# A nanobody interface with a DUF2197 domain-containing protein

## The starting design

The starting design is a nanobody (VHH) that lies against the N-terminal stretch and neighbouring strands of its target, a DUF2197 domain-containing protein from Eubacterium.

Target sequence: MKKMNSKGKYEIFCHKCGKKMQMTNGIVTEGIIRLQGKWGYFSNKDLQMHTMDLCEECYDSITTLFKYPVDVTEYISVEDDYYTLEQV

Starting nanobody: QVQLQESGGGLVQAGGSLRLSCAASGRTIRNYDLGWYRQAPGKERELVATIDTNGNTEYADSVRGRFTIARDNAKNTVYLQMNSLNPEDTAVYYCNALDVNKLDPDDDVYWGQGTQVTVSS

Predicted structure:
Amino acid sequence: MKKMNSKGKYEIFCHKCGKKMQMTNGIVTEGIIRLQGKWGYFSNKDLQMHTMDLCEECYDSITTLFKYPVDVTEYISVEDDYYTLEQV
Amino acid sequence: QVQLQESGGGLVQAGGSLRLSCAASGRTIRNYDLGWYRQAPGKERELVATIDTNGNTEYADSVRGRFTIARDNAKNTVYLQMNSLNPEDTAVYYCNALDVNKLDPDDDVYWGQGTQVTVSS
């Protein structure tokens, strides 16, 4: 969850646990994942884009409950210019 | 890219009212969290009010009940209605926009140039 604080400074919180992410010079300095998705025609949320930020602990707490493990591949950040929706 | 332009500032007597406007250009504001900040001479910039993409509002304690933030997505504009003004409200007022959908922290925040509000006793 992205927010400008009372001093006009950029802050990021985990959507699940509300943890304020540690930041240095505008960069999050701990494990975080940003997820974004669009709901389609057959959904009650059609035409909505949902965005959420999860700390690593909250991400693990959710994904370990999955019937199928998340698909994991490697990427090289300087060569991923084919990703327009790639999330950190 | 969003450009933000504030207007409606000026000199007003204590107990008076002003309405600030912030016109956005370049992109629609519908996906932006919007806010007003102020900075008095010799002080740090401080939050005045925010309004999110769903219309939920938040106010600094010092302005709650006196100020009202509103957004008009059709006019691409955010407003600050300021009532019961006092000399401590004297500051430069800045419009702020945060893109809720962009995942680039170096390019998802925008600021206006500011408008002066001066409240005389």

Residues are numbered sequentially along each chain, not by an antibody scheme. All structures and effects described here come from computational prediction, and none is measured.

The nanobody's CDR3 makes most of the contacts. Its L98 rests against target K2, K3, M4 and Y10, while its D108 forms a salt bridge with K2 and a hydrogen bond with Y10. From CDR2, E58 pairs with target K3, and framework residues Y37, L47 and W111 meet the target between N5 and G8. Each new design adds swaps in the nanobody to the working design, the best so far, and is compared with it.

## Around target K2, K3 and Y10

The first design combines E58D and D104S and is predicted to be harmful. Aspartate keeps the charge of E58 but is shorter, so it may struggle to reach target K3, whereas D104 has no steady contact to lose. The variant cannot be placed reliably, leaving the cause unsettled.

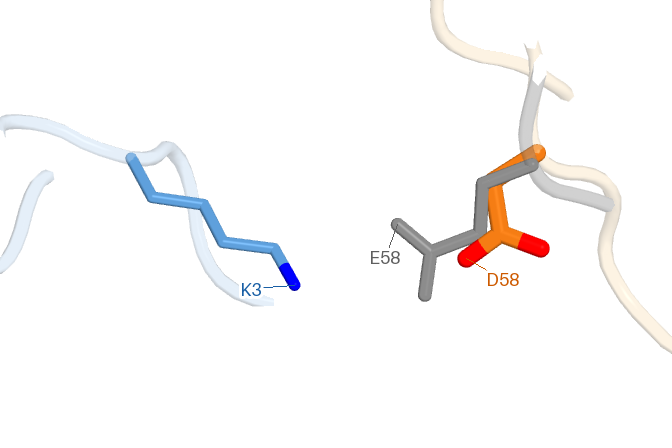
E58D near target K3; in the close-ups, old side chains are gray, new ones orange and target residues blue. Here and below, any dashes link polar atoms that lie close in one sampled model; the text follows the consensus of the predictions, so the two can differ.

L98H with D108Y is predicted to diminish binding greatly. Histidine brings a polar ring where leucine lay against target M4 and Y10, and tyrosine cannot form the salt bridge to target K2. Either could matter, but no dependable model of the complex emerges.

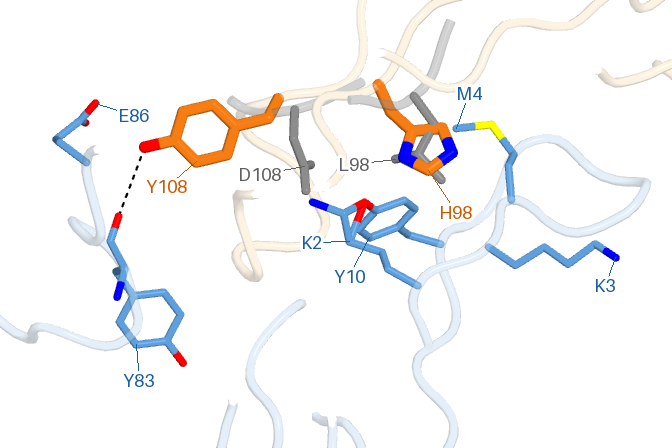
L98H and D108Y with target K2, K3, M4 and Y10.

Pairing P105E with D108I is predicted to be neutral. E105 only grazes target Y10 and G26, and I108 only brushes K2 and Y10, giving up the aspartate's salt bridge and hydrogen bond. Those bonds therefore seem dispensable, at least in this combination. The starting design remains the working design.

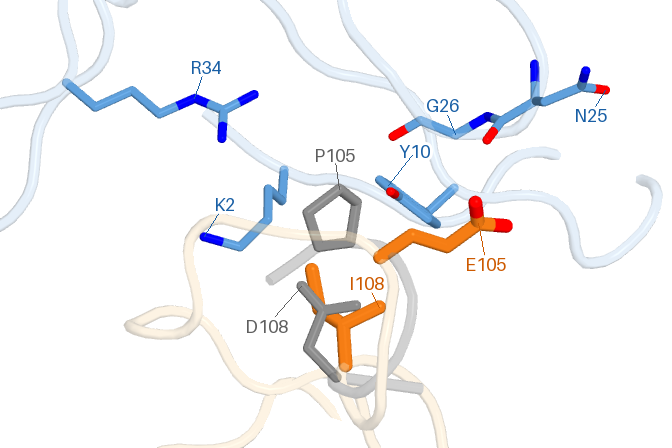
P105E and D108I with target K2, Y10 and G26.

## CDR3 along the target's strands

N101L together with P105S is predicted to boost binding. L101 keeps the backbone hydrogen bond to target Q36 and adds one to R34. Serine, which unlike proline has a backbone NH and some freedom to turn, makes a backbone hydrogen bond to target Y10. Nanobody L103 also gains a backbone bond to target K2 and settles against I12 and I32. The gain may come from a better-seated loop, though neither swap can be credited alone. Both enter the working design.

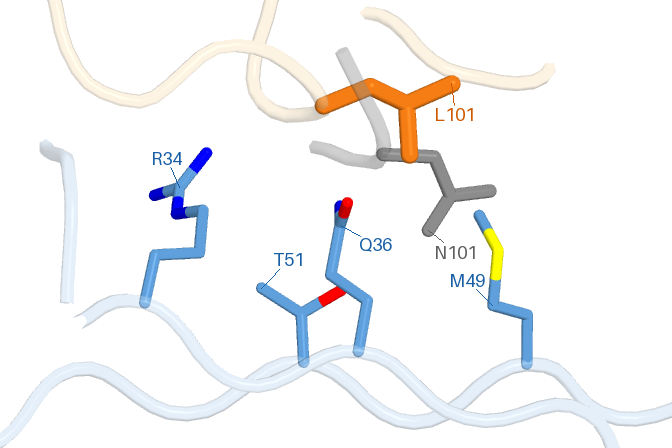
N101L with target R34, Q36, M49 and T51.

V100D and S105K are predicted to be strongly deleterious. D100 keeps its backbone bond to target R34, adds a salt bridge there and touches K2. However, K105 loses the bond to target Y10, nanobody L103 loses its bond to K2, and nanobody D104 leaves its contacts with target I27 and V28. The new charge pair apparently cannot offset these losses.

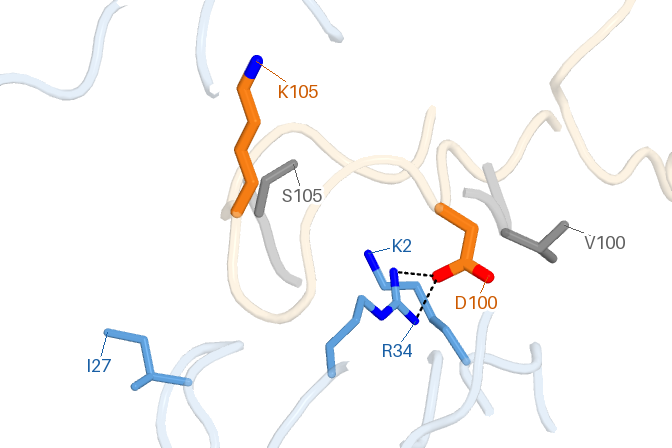
V100D and S105K with target K2, I27 and R34.

The design carrying L103T and D108N is predicted to be very harmful. Threonine offers less nonpolar surface to target I12 and I32, and asparagine removes the charge facing target K2. The placement is too uncertain to interpret, but the earlier tolerance of D108I casts more suspicion on L103T.

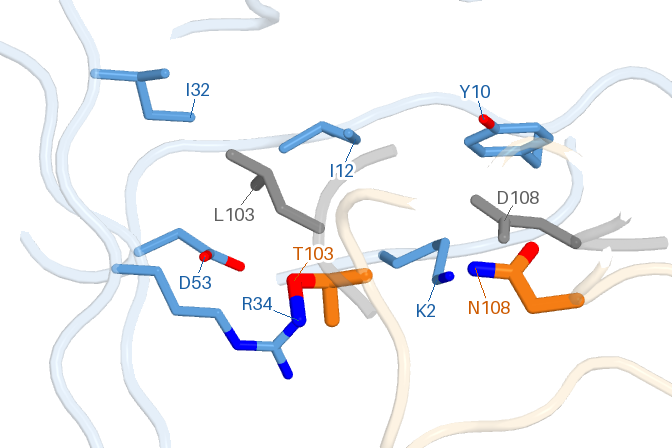
L103T and D108N with target K2, Y10, I12, I32 and R34.

L101F with S105A is predicted to diminish binding. The phenyl ring reaches target M49 and T51, but the backbone bond to R34 disappears, as does the bond from nanobody L103 to target K2. A105 retains the backbone bond to target Y10, which needs no hydroxyl. The larger ring may gain its contacts at the expense of the loop's fit.

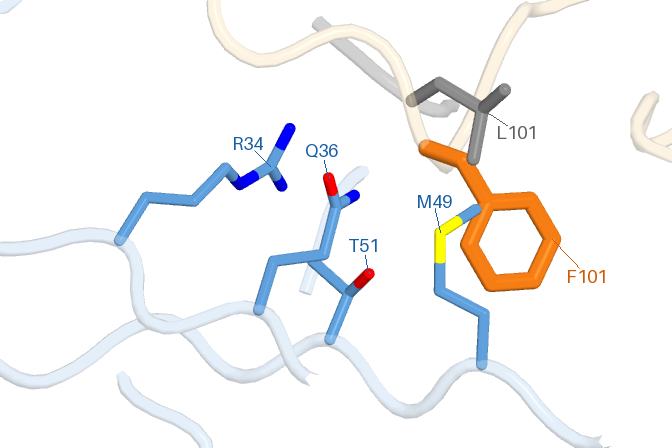
L101F with target R34, Q36, M49 and T51.

## The patch at target M4 and its surroundings

Combining L98D and D104S is predicted to be highly deleterious. Although target K2 and K3 are nearby, aspartate at 98 would also face M4 and Y10, where shedding its water is probably costly. Serine may also fail to replace D104, which in the working design touches target Y10 and I27 and hydrogen-bonds to the V28 backbone. No trustworthy arrangement is found to test either idea.

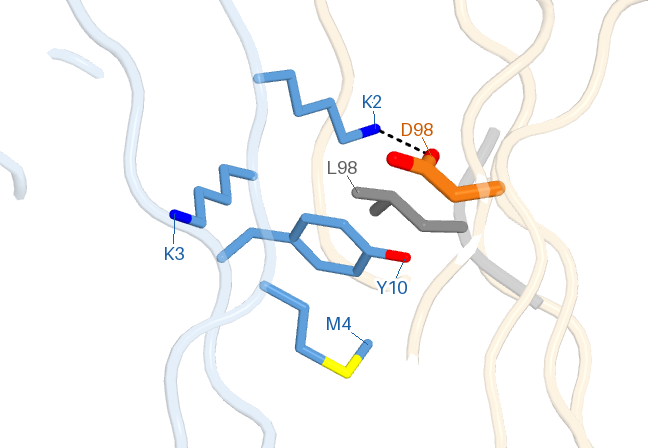
L98D with target K2, K3, M4 and Y10.

D104N plus V109G is predicted to be harmful. N104 loses the hold on target I27 and V28 and only skims K2 and Y10. Glycine has no side chain to cover target M4 and Y10 as valine did. Nanobody D108 trades its salt bridge with target K2 for one with K9, suggesting that the loop has rearranged.

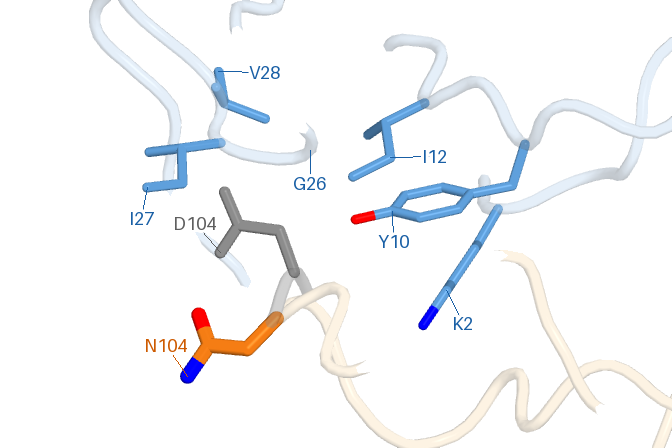
D104N with target K2, Y10, I27 and V28.

With L98Q and L103Q, the design is predicted to diminish binding sharply. Each swap puts a polar amide where leucine met nonpolar surface, at target M4 and Y10 for position 98 and at I12 and I32 for position 103. Lost hydrophobic contact is a plausible cause, although the variant's position is unreliable.

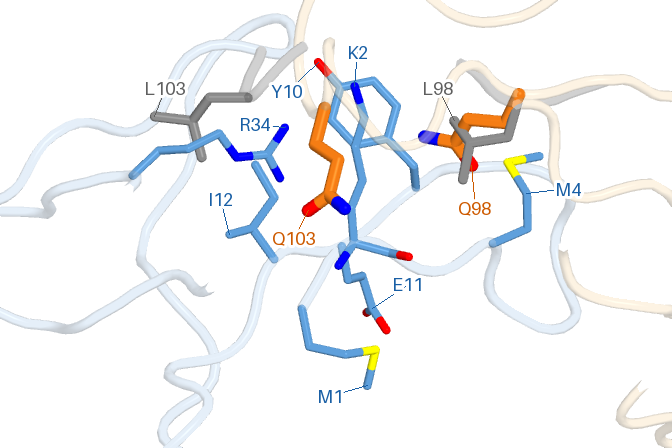
L98Q and L103Q with target K2, M4, Y10, I12 and R34, the variant laid onto the earlier design's pose.

N96F and L101E together are predicted to be deleterious. F96 presses against target M4, which asparagine hardly reached, and nanobody Y37 gains contacts with target M4 and G8. Yet nanobody L47 loses its backbone pairing with target S6. E101 keeps the backbone bond to target R34, without a salt bridge, and loses the one to Q36. Added bulk near M4 may displace the framework.

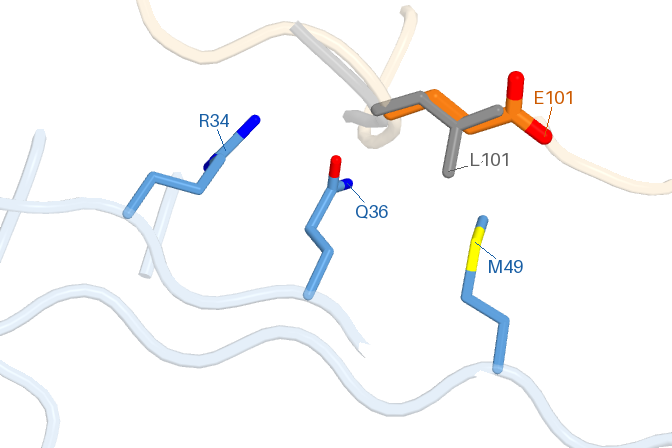
L101E with target R34, Q36 and M49.

L98S with V109N is predicted to be severely harmful. Both original side chains cover target M4 and Y10, and both replacements are polar, so the patch probably loses much of its nonpolar cover. As with the earlier swaps at 98, the complex cannot be modelled with confidence.

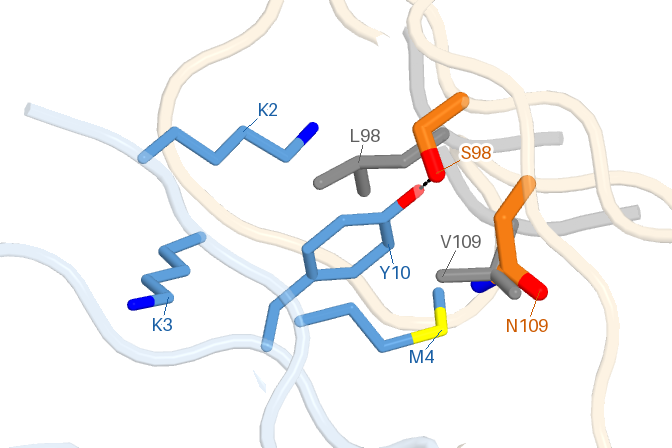
L98S and V109N with target K2, K3, M4 and Y10.

## Facing target I12, V28, I32 and R34

The conservative pair L101V and L103I is predicted to diminish binding. V101 loses the backbone bond to target Q36. I103 still meets target I32 but leaves I12 and R34, and its backbone bonds to Y10 instead of K2. Nanobody D104 also lets go of target I27 and V28. Both new side chains branch close to the backbone, so shape may matter here as well as hydrophobicity.

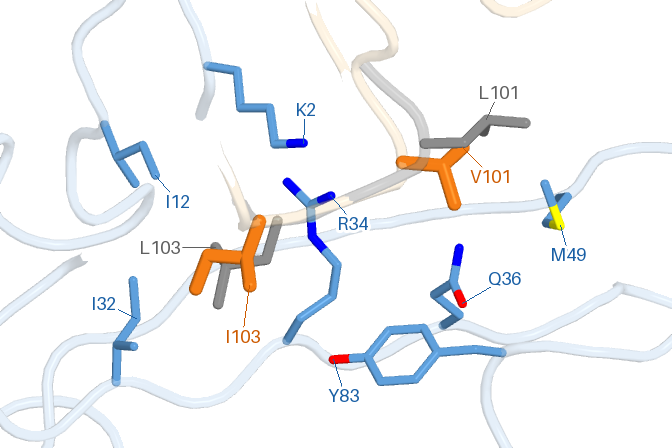
L101V and L103I with target K2, I12, I32, R34 and Q36.

L101P and L103F are predicted to be deleterious as a pair. P101 touches target M49 and keeps the bond to Q36 but loses that to R34, consistent with proline's missing NH. F103 retains only the contact with target R34. Nanobody S105 gains a hydrogen bond to target G26, but V100 and D104 lose theirs to target R34 and V28.

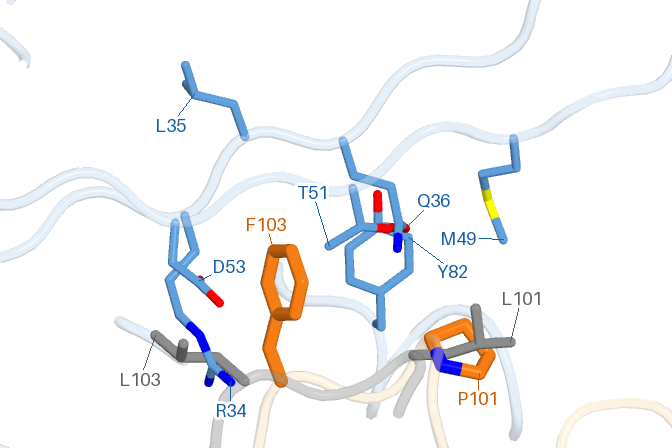
L101P and L103F with target R34, Q36 and M49.

Introducing D33N in CDR1 along with L103Y is predicted to be very harmful. N33 gains a hydrogen bond to the backbone of target K2, which the aspartate scarcely touched. Y103 meets target I12 and R34 but loses I32 and the backbone bond to K2, and nanobody D104 again leaves target I27 and V28. As with phenylalanine, a ring at 103 may fit this loop poorly.

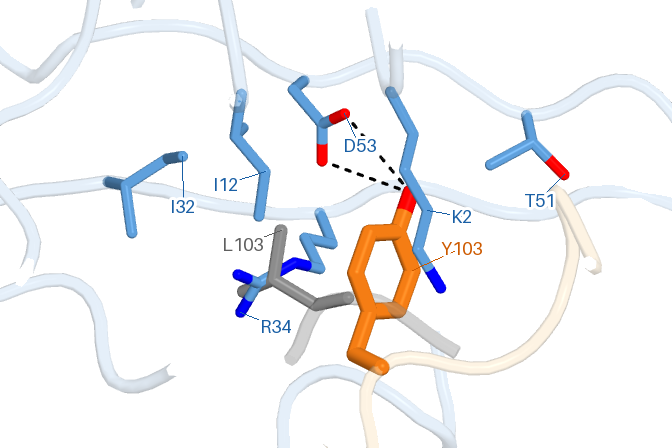
L103Y with target K2, I12, I32 and R34.

E58Y with D104L is predicted to diminish binding markedly. The swaps remove the carboxylates that bond to target K3 and the V28 backbone. Leucine might suit nearby target I27, but its side chain cannot accept a hydrogen bond. Without a credible placement, the two effects cannot be separated.

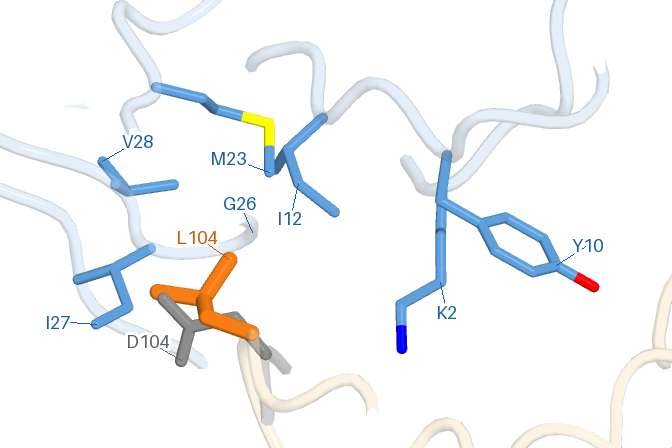
D104L with target Y10, I27 and V28.

S105Y with D108V is predicted to be strongly beneficial. Y105 keeps the backbone bond to target Y10, nestles among K2, I12, V28, I32, R34 and D53, and hydrogen-bonds to D53. Tyrosine suits such a mixed site, offering a ring to the nonpolar groups and a hydroxyl to the acid. V108 gives up the aspartate's polar bonds but still rests on target Y10.

The loop adjusts as well: nanobody L103 moves from target I12 to Q36, D104 replaces it in bonding to target K2, and L101 loses its bond to target R34. The contacts point to tyrosine as the main contributor, though it is not tested alone. Both swaps join the working design.

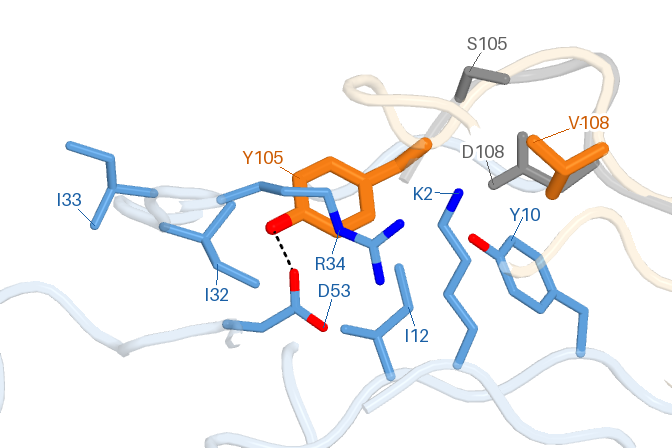
S105Y and D108V with target K2, Y10, I12, I32, R34 and D53, the old binder laid onto the new pose.

K102Y with Y105W is predicted to be highly deleterious. The nanobody shifts on the target, and W105 contacts only target R34. Y102 takes over the hydrogen bond to target D53 and lies against K2, R34 and T51, but lacks the lysine's backbone bonds to K2 and R34. Tryptophan may be too large for the site, or the new tyrosine may compete for it.

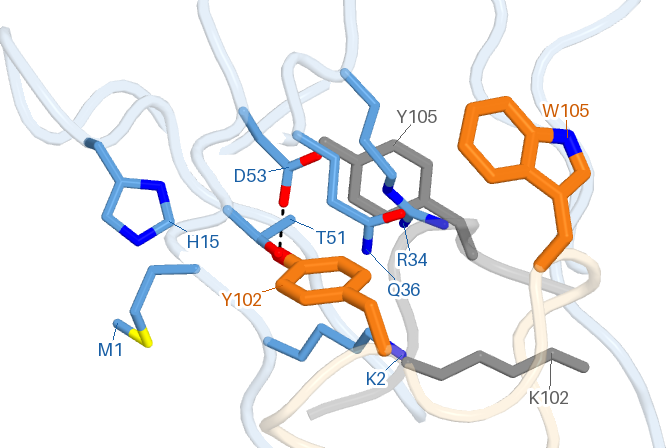
K102Y and Y105W with target K2, R34, T51 and D53, the old binder laid onto the new pose.

## What the target asks of a binder

The best design overall carries N101L, P105Y (by way of serine) and D108V. It is predicted to bind far better than the start, with moderate confidence in the modelled interface.

Final nanobody: QVQLQESGGGLVQAGGSLRLSCAASGRTIRNYDLGWYRQAPGKERELVATIDTNGNTEYADSVRGRFTIARDNAKNTVYLQMNSLNPEDTAVYYCNALDVLKLDYDDVVYWGQGTQVTVSS

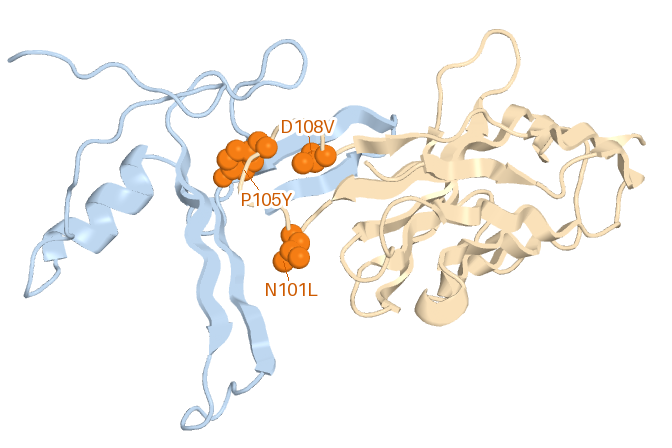
The final complex, with the target pale blue, the nanobody pale orange and side chains that differ from the start as orange spheres.

Because every design changes two positions, preferences at individual sites remain inferences. The predictions favor tyrosine at nanobody position 105, reaching among target I12, V28 and I32 to bond with D53. They also favor nonpolar cover for target M4 and Y10, supplied by nanobody L98, V108 and V109. Leucine is preferred at 101 and 103, within a stretch from D99 to Y105 whose backbone bonds to target K2, Y10, R34 and Q36. Aspartate is the safest choice at 104, since every design replacing it fares worse. Framework Y37, L47 and W111 hold the target from M4 to G8, and nanobody E44 pairs with target K7.

The predictions discourage polar residues at 98, glycine or asparagine at 109, polar, aromatic or β-branched replacements at 103, and tryptophan at 105 alongside tyrosine at 102. Although the site is rich in basic residues, an extra salt bridge is no guarantee of improvement: the favored design gives one up while gaining a well-enclosed aromatic side chain.